Designing a minibinder for a DUF4279 protein

The target is a DUF4279 domain-containing protein from Burkholderiaceae, and the sequence used here may be one domain of it. Its binding site spans the N-terminal segment, several strands and neighbouring loops, mixing hydrophobic and charged side chains.

Target sequence: MMNFMPGCIFCGSGADFDVDGFLASSPWSGIADIFRRGPTGNAYRPIRESSSLQIAVSPIDEHLLEPQTDATLSFLRSYEAEVRRLVRFPGVDAVEFRMGLFWLPDTAIYPISLTPSFLKAVGDVGATVDIYVYASDGVN

Starting minibinder, 85 residues: MEIKVYDEEPEDTKNLEGREDVEFVRVYYGEDLGVIVRVYREKKTGKLIAKVFVDDILVSVQEIEEEDLDEVEEFIKELAKRLGR

Modelled complex:
Amino acid sequence: MMNFMPGCIFCGSGADFDVDGFLASSPWSGIADIFRRGPTGNAYRPIRESSSLQIAVSPIDEHLLEPQTDATLSFLRSYEAEVRRLVRFPGVDAVEFRMGLFWLPDTAIYPISLTPSFLKAVGDVGATVDIYVYASDGVN
Amino acid sequence: MEIKVYDEEPEDTKNLEGREDVEFVRVYYGEDLGVIVRVYREKKTGKLIAKVFVDDILVSVQEIEEEDLDEVEEFIKELAKRLGR
């Protein structure tokens, strides 16, 4: 059975973001997932309001904080200039690292600790960190 | 709820120059549920990769087996239930 497995995802998006124009000269052109503004051909979202590119940053099945922040730092070491280009690219409204974590049902407190070096690295390139904490009730 | 399955990559998400890492296999649309599962075959390994999107946000990347394709629709229904949809 397939399981819901959150991880760290890098995303750039914007209402007027020319995602194809950005990717035309990008090392990400062959690996990014794309969503384009406009008609989608499906009933759930007949008109998409913004374009985006999305890249999986953490390894498959990663749900722990430290491996996700480590993967983010590794991604930034490899692509800092490209991330900065995306942040400054016309029409881009948001550039973010989305981290997924599980909240276990028998845990009263789930501490989230981000190191100064991590906060500096992400902040220096102009990206945000979004943390998505998924409830786990063990019933699944 | 209705899940639609397409073996052809949709134009609104298709890379113009194709993918270096994967080949498209199939997409499952959980219409009215806001859940999409896109299945790719990794070029280097031949393994199946499922990417799960909720509200167009990539929330999961999973290596799956061929047999798991029969479970994708049930997975979408279960995920939508957990999302209150």

The binder meets this site mainly through a long early loop, its fourth and fifth strands, and a helix. All structures and binding outcomes here are computational estimates, and none has been measured. Each candidate makes one or two replacements in the reference, the best design so far, and is compared with it.

What happens with E11Q and F75Y?

Result: The candidate is a comparable predicted binder, so the starting design remains the reference. Binder loop position 11 hydrogen-bonds to target Arg36 through its backbone, which glutamine preserves. On the binder's helix, Tyr75 still meets target Met2 and Asn3, though no longer Phe4.

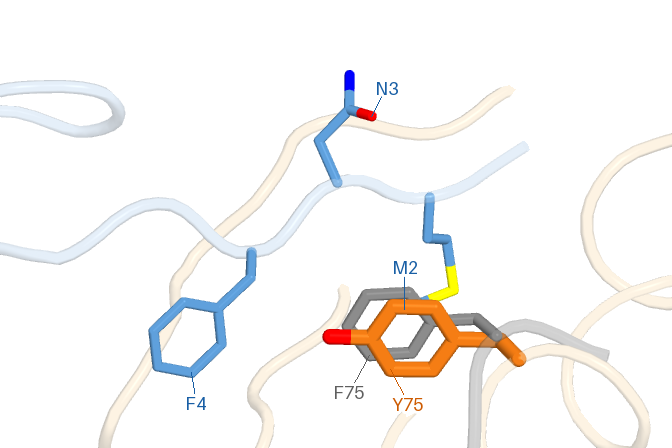
F75Y, with the old side chain gray, the new one orange, and target Met2, Asn3 and Phe4 blue. Throughout, dashed lines are the polar contacts of just the one model drawn; the discussion ignores those that don't recur across predictions.

Does L33M make a difference?

Result: Predicted binding is about the same. The binder's loop leucine only grazes target Tyr44, and methionine finds no lasting partner. Binder Asp55 loses its hydrogen bond to that tyrosine at no evident cost.

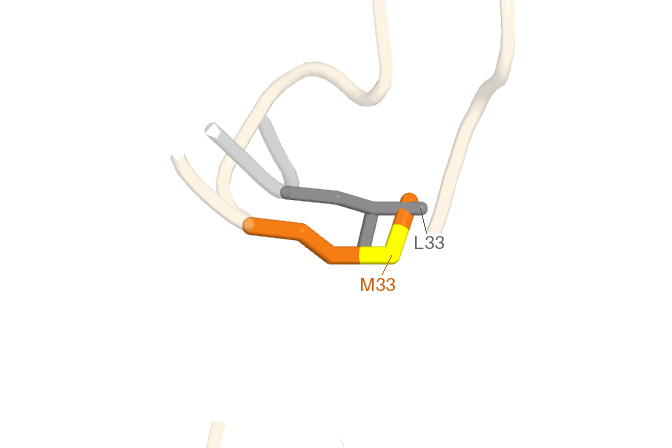
L33M, with no target residue near enough to draw.

How do E71M and E78S fare?

Result: This is neither a better nor a poorer predicted binder. Both helix positions are peripheral: binder residue 71 only brushes the target's N-terminus, and residue 78 has no steady contact before or after.

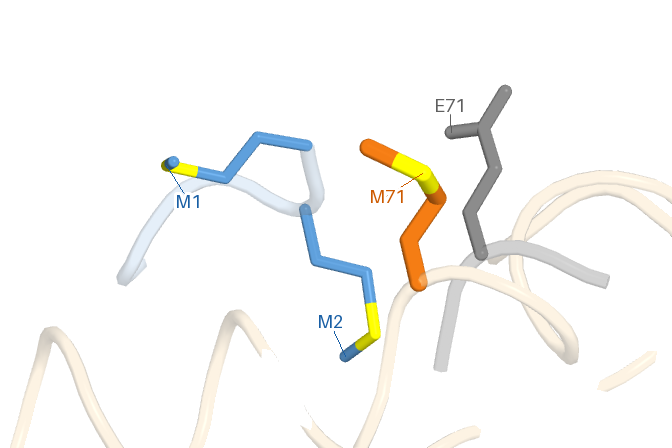
E71M beside target Met1 and Met2.

What does Q62Y do?

Result: Predicted binding stays level. On the binder's fifth strand, Gln62 touches target Asn3 and Met5, whereas tyrosine lies along Met2 through Met5 and adds hydrogen bonds to their backbone. Binder Ser60 no longer rests against target Met5, so the new contacts may partly replace old ones.

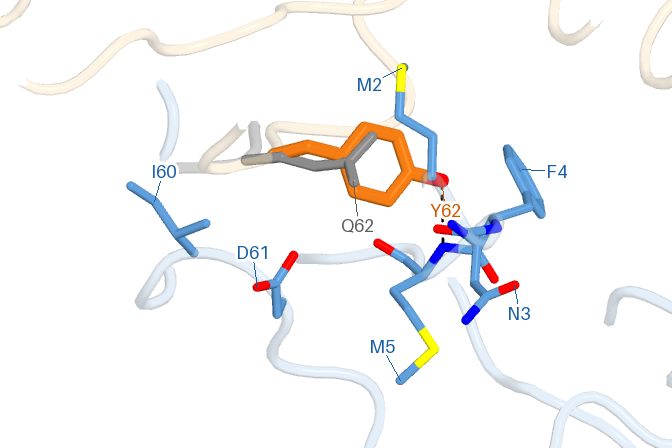
Q62Y with target Met2 through Met5, Ile60 and Asp61.

What about T13I with D55E?

Result: The pair gives a similar predicted binder. Binder loop position 13 loses its contact with target Phe35. In another loop, the longer Glu55 trades a hydrogen bond to target Tyr44 for a salt bridge and backbone hydrogen bond to target Arg45. Gains and losses may cancel.

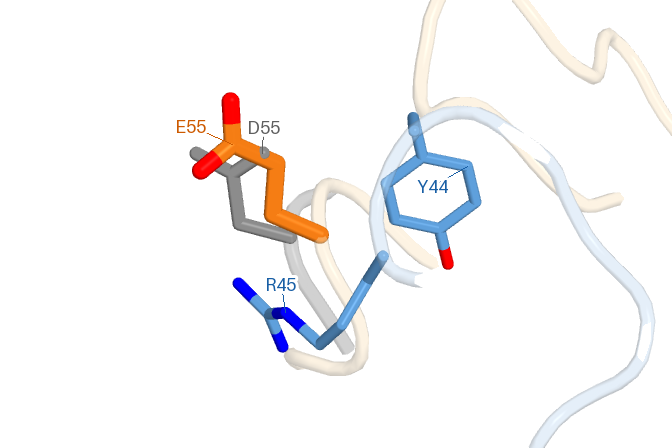
D55E beside target Tyr44 and Arg45.

How does the design respond to N15W and K51N?

Result: It becomes a poorer predicted binder. Binder Asn15 hydrogen-bonds to the backbone of target Ser29 and Ala32; the bulky tryptophan turns to target Asp33 instead, and its loop loses bonds to target Arg36. On the binder's fourth strand, neutral Asn51 replaces a salt bridge to that same aspartate with a hydrogen bond. Either change could be responsible.

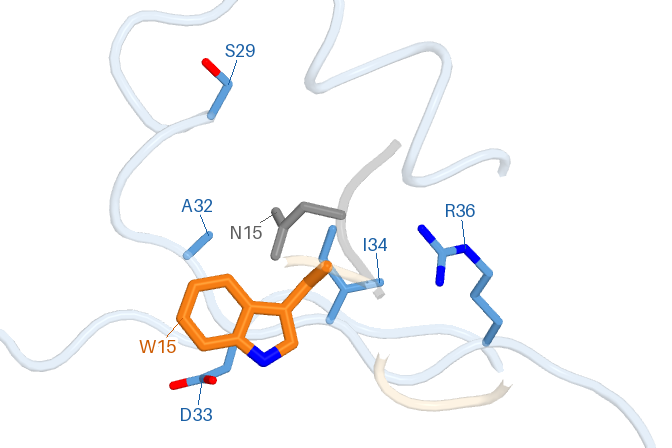
N15W among target Ser29, Ala32, Asp33, Ile34 and Arg36.

What comes of E20W and L58W?

Result: Little changes in predicted binding. Binder loop residue 20 keeps its backbone bond to target Gly30 and adds contact with Ile31. On the fifth strand, binder Trp58 retains leucine's contacts with target Ile9 and Gln54 and reaches Gly7. Both rings seem to fit without benefit.

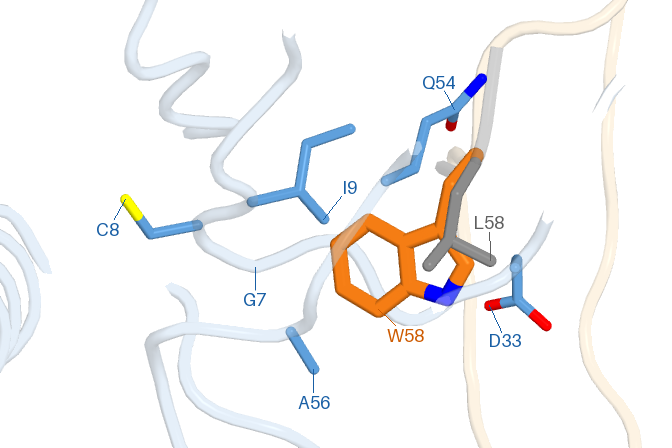
L58W near target Gly7, Ile9, Asp33, Gln54 and Ala56.

Does K14Y alter the picture?

Result: The candidate is a roughly equal predicted binder. Tyrosine finds no steady partner, and binder loop positions 11, 12 and 14 all lose backbone hydrogen bonds to target Arg36. New fifth-strand contacts with target Phe4, Gln54 and Ala56 may compensate.

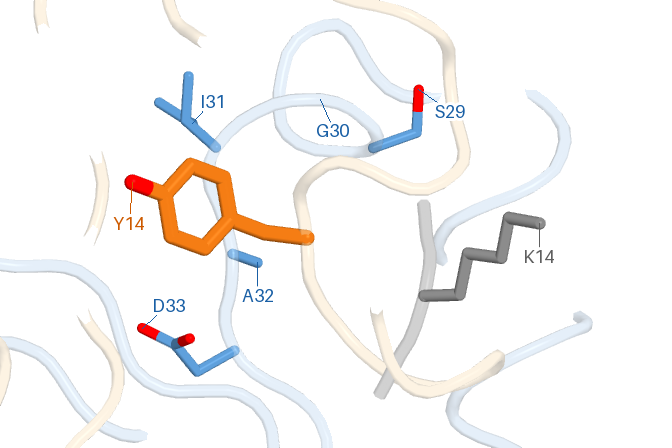
K14Y near target Ser29 through Asp33, with the old binder overlaid on the new pose.

What follows from L58Y and R82K?

Result: Predicted binding is essentially unchanged, and the starting design is still the reference. Binder Tyr58 keeps leucine's contact with target Ile9 and also leans on Gln54 and Ala56. Binder helix position 82 gives up only glancing contacts.

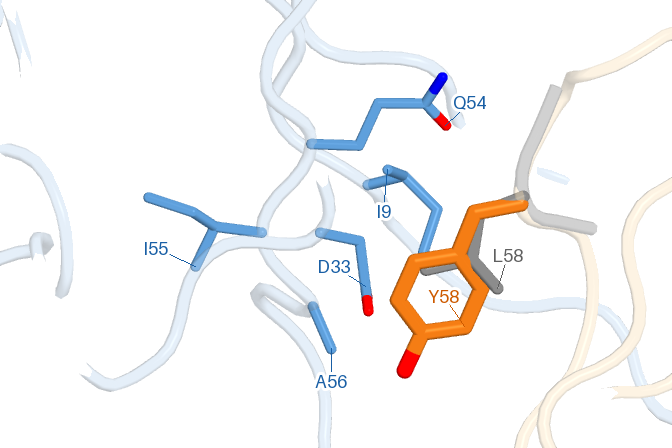
L58Y near target Ile9, Asp33, Gln54 and Ala56.

How do N15S and V59I fare together?

Result: They make a better predicted binder, which becomes the reference. The smaller binder Ser15 keeps the hydrogen bond to the backbone of target Ser29 but lets go of Ala32 and Ile34. On the fifth strand, binder Ile59 sits against target Phe4, as valine does. This candidate alone cannot separate their effects.

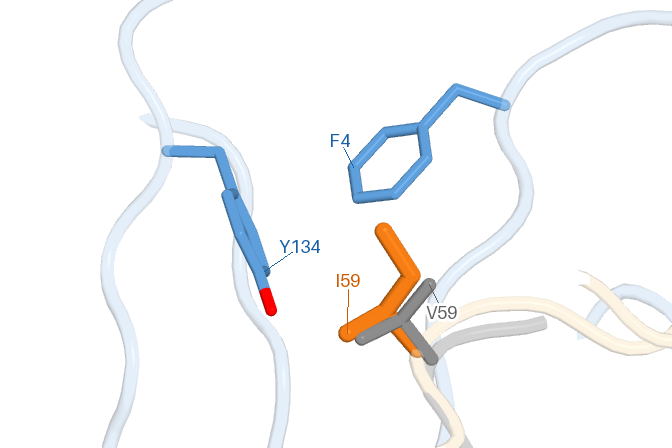
V59I beside target Phe4 and Tyr134.

What if I59V restores the valine?

Result: Predicted binding is about the same, and the reference keeps Ile59. Either branched side chain meets target Phe4. Since this candidate differs from the start only by N15S, the serine probably accounts for the preceding gain. A small polar residue may suit that loop, though the contacts do not show why.

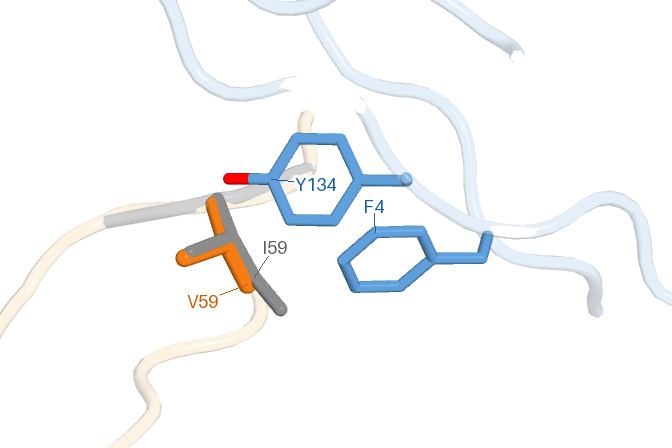
I59V beside target Phe4 and Tyr134.

What is the effect of V37W with S60M?

Result: This is a comparable predicted binder, despite a shifted pose. On the third strand, binder Trp37 settles against target Met2, which valine hardly reaches. Binder Met60 also meets that residue but gives up serine's hydrogen bond to the backbone of target Met5, perhaps an even exchange.

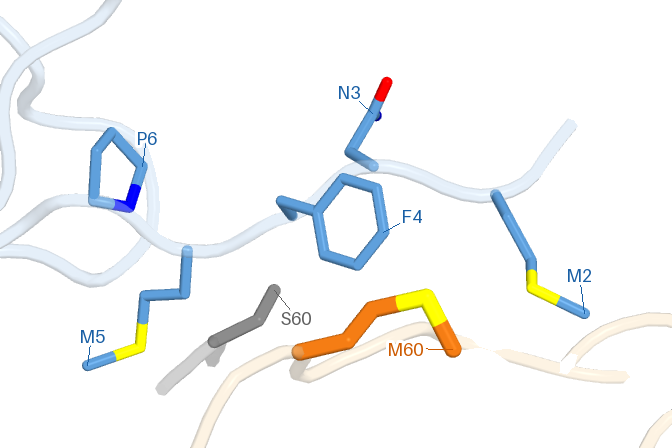
S60M alongside target Met2 through Pro6.

What do K51R and V72I do?

Result: They produce a far poorer predicted binder. Binder Arg51 keeps the salt bridge to target Asp33 but loses lysine's close fit against it, while helix residue Ile72 still touches target Met2. The binder's early loop rearranges, losing contacts with target Asp20, Ser29 and Arg36. Arginine's broader tip may disturb this region, but neither replacement is tested alone.

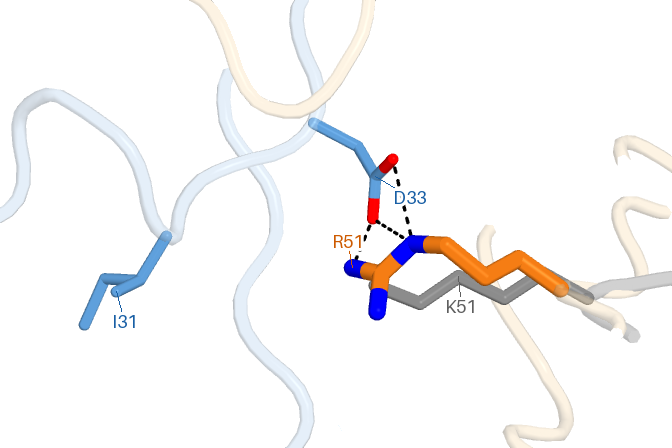
K51R beside target Ile31 and Asp33.

How does I57R turn out?

Result: The candidate is a better predicted binder and takes over as the reference. Like isoleucine, this fifth-strand arginine lies against target Arg98, now bringing two positive charges close. Binder Leu58 gains a backbone hydrogen bond to target Arg98, while binder Asp55 loses its bond to target Tyr44. Arginines can stack despite their charge, and that or the new bond may outweigh the repulsion.

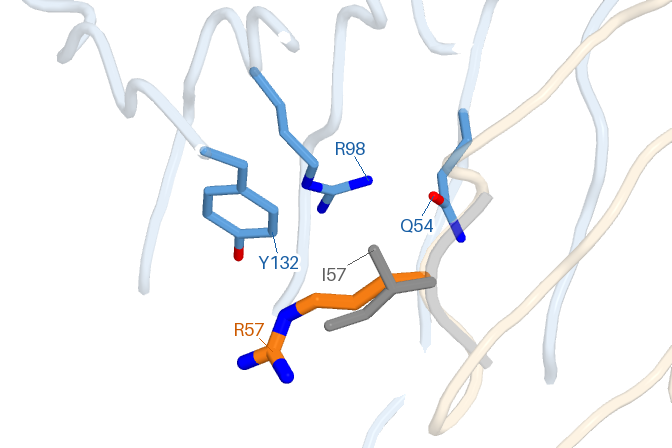
I57R with target Gln54, Arg98 and Tyr132.

What about I59F?

Result: A far poorer predicted binder emerges. The ring keeps isoleucine's contact with target Phe4 and adds Pro6 and Tyr134. Next door, however, binder Ser60 loses both its contact with target Phe4 and its hydrogen bond to the Met5 backbone. A space that accepts valine or isoleucine may take phenylalanine only by displacing the strand.

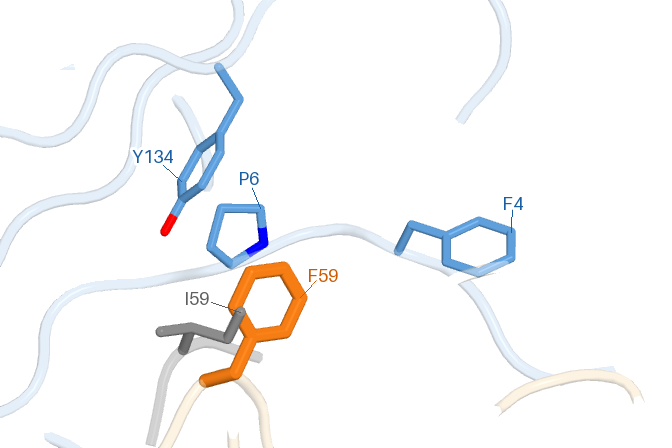
I59F among target Phe4, Pro6 and Tyr134.

Does L16Y change anything?

Result: It gives a poorer predicted binder. Binder Leu16 rests against target Asp20, whereas tyrosine only skims target Gly30 and Asp33. Its loop neighbours Lys14 and Ser15 lose their hydrogen bonds to the target, suggesting that the ring unsettles the loop.

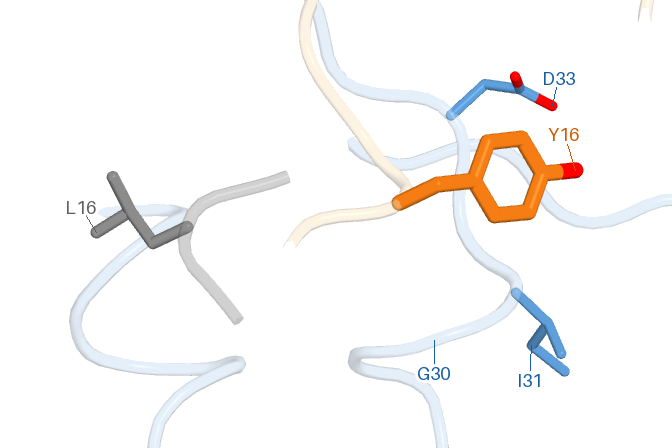
L16Y near target Gly30, Ile31 and Asp33, with the old binder overlaid on the new pose.

What happens with D12K and D55N?

Result: The candidate is a poorer predicted binder. Binder Asp12 forms a salt bridge with target Arg48 and a backbone bond with Arg36. Lysine loses both, and adjacent loop contacts go too, although binder Asn55 gains hydrogen bonds to target Tyr44 and Arg45. Charge reversal near the target's arginines is a plausible cause, but it is not isolated.

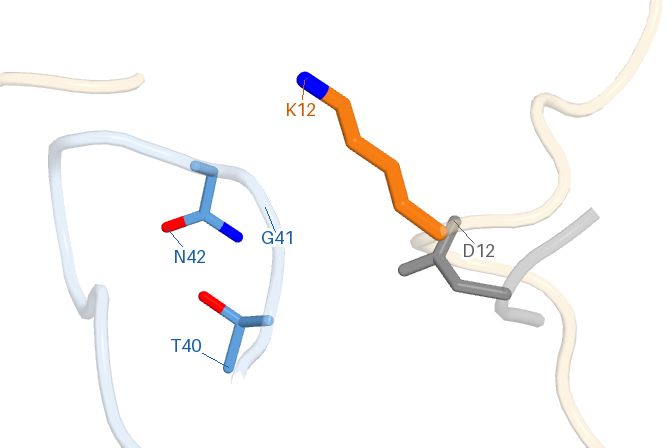
D12K near target Thr40, Gly41 and Asn42, with the old binder overlaid on the new pose.

How does L58M fare?

Result: This is a better predicted binder and the new reference. Binder Met58 keeps leucine's contact with target Ile9 and its backbone bonds to Gln54 and Arg98, and now also nestles against Asp33 and Gln54. Some contacts with target Asn3 and Met5 are lost farther along the strand. A flexible, unbranched chain may fit better than the rings tried here, though those came in pairs on an earlier reference.

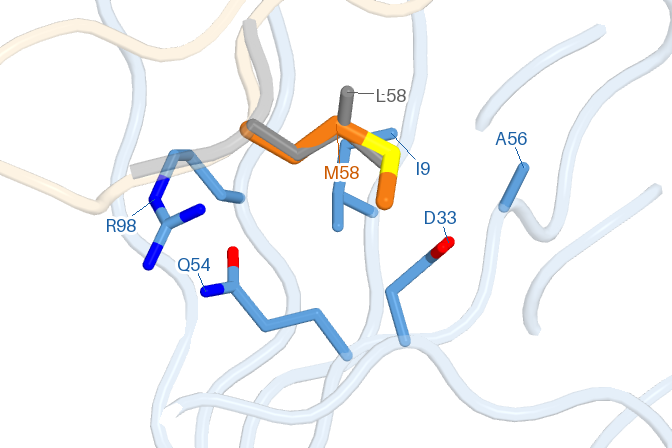
L58M among target Ile9, Asp33, Gln54, Ala56 and Arg98.

What comes of D12Y with R57Q?

Result: Together they make a far poorer predicted binder. Binder Tyr12 lies against target Thr40 and Gly41, without aspartate's bonds to Arg36 and Arg48. Binder Gln57 keeps arginine's contacts with target Arg98 and Tyr132 while removing the like charge. The lost contacts point toward position 12, but both replacements may contribute.

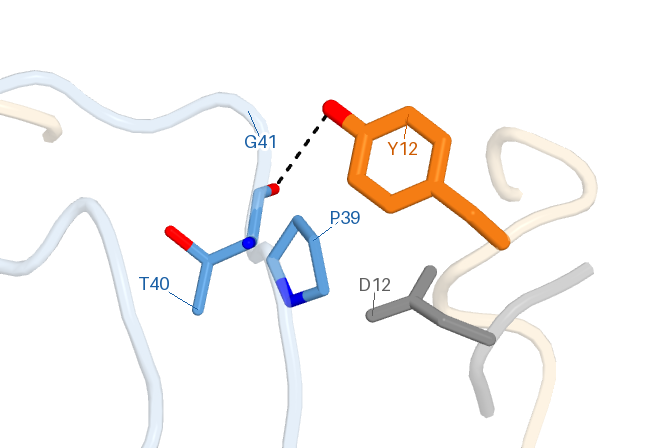
D12Y near target Pro39, Thr40 and Gly41, with the old binder overlaid on the new pose.

The best design overall carries N15S, I57R, L58M and V59I, and is a far better predicted binder than the start.

Final sequence: MEIKVYDEEPEDTKSLEGREDVEFVRVYYGEDLGVIVRVYREKKTGKLIAKVFVDDRMISVQEIEEEDLDEVEEFIKELAKRLGR

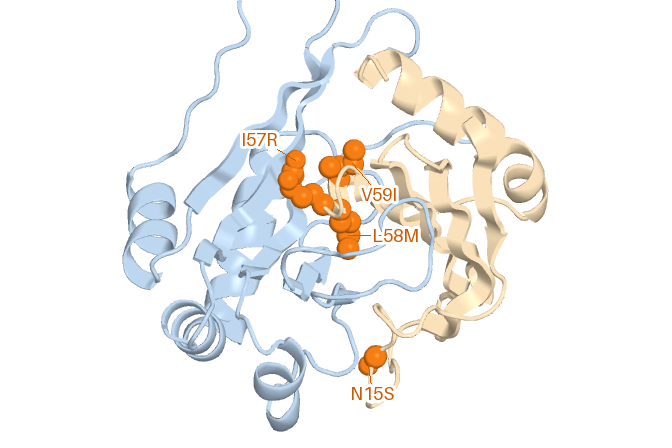
The final complex, with the target pale blue, the binder pale orange and side chains that differ from the start as orange spheres.

For this target, the predictions favor a closely fitted fifth strand on the binder: arginine at 57 against target Arg98 and Tyr132, flexible methionine at 58 against target Ile9, Asp33 and Gln54, and valine or isoleucine at 59 against target Phe4. Binder positions 60, 62 and 75 cover the target's N-terminal segment and tolerate the alternatives tried.

In the binder's early loop, they favor small, polar serine at 15 and leucine at 16. They also appear to favor binder Asp12 facing target Arg48 and binder Lys51 facing target Asp33, although that evidence comes from paired replacements. Binder Arg19 and Asp56 supply further modelled salt bridges, and binder Phe53 covers target Phe35, but these three are never varied.

The predictions argue against phenylalanine at binder position 59 and tyrosine at 16, and less certainly against tryptophan at 15 or replacing Asp12 or Lys51. Larger side chains often add contacts here without improving predicted binding, so each replacement is best judged together with what its neighbours gain or lose.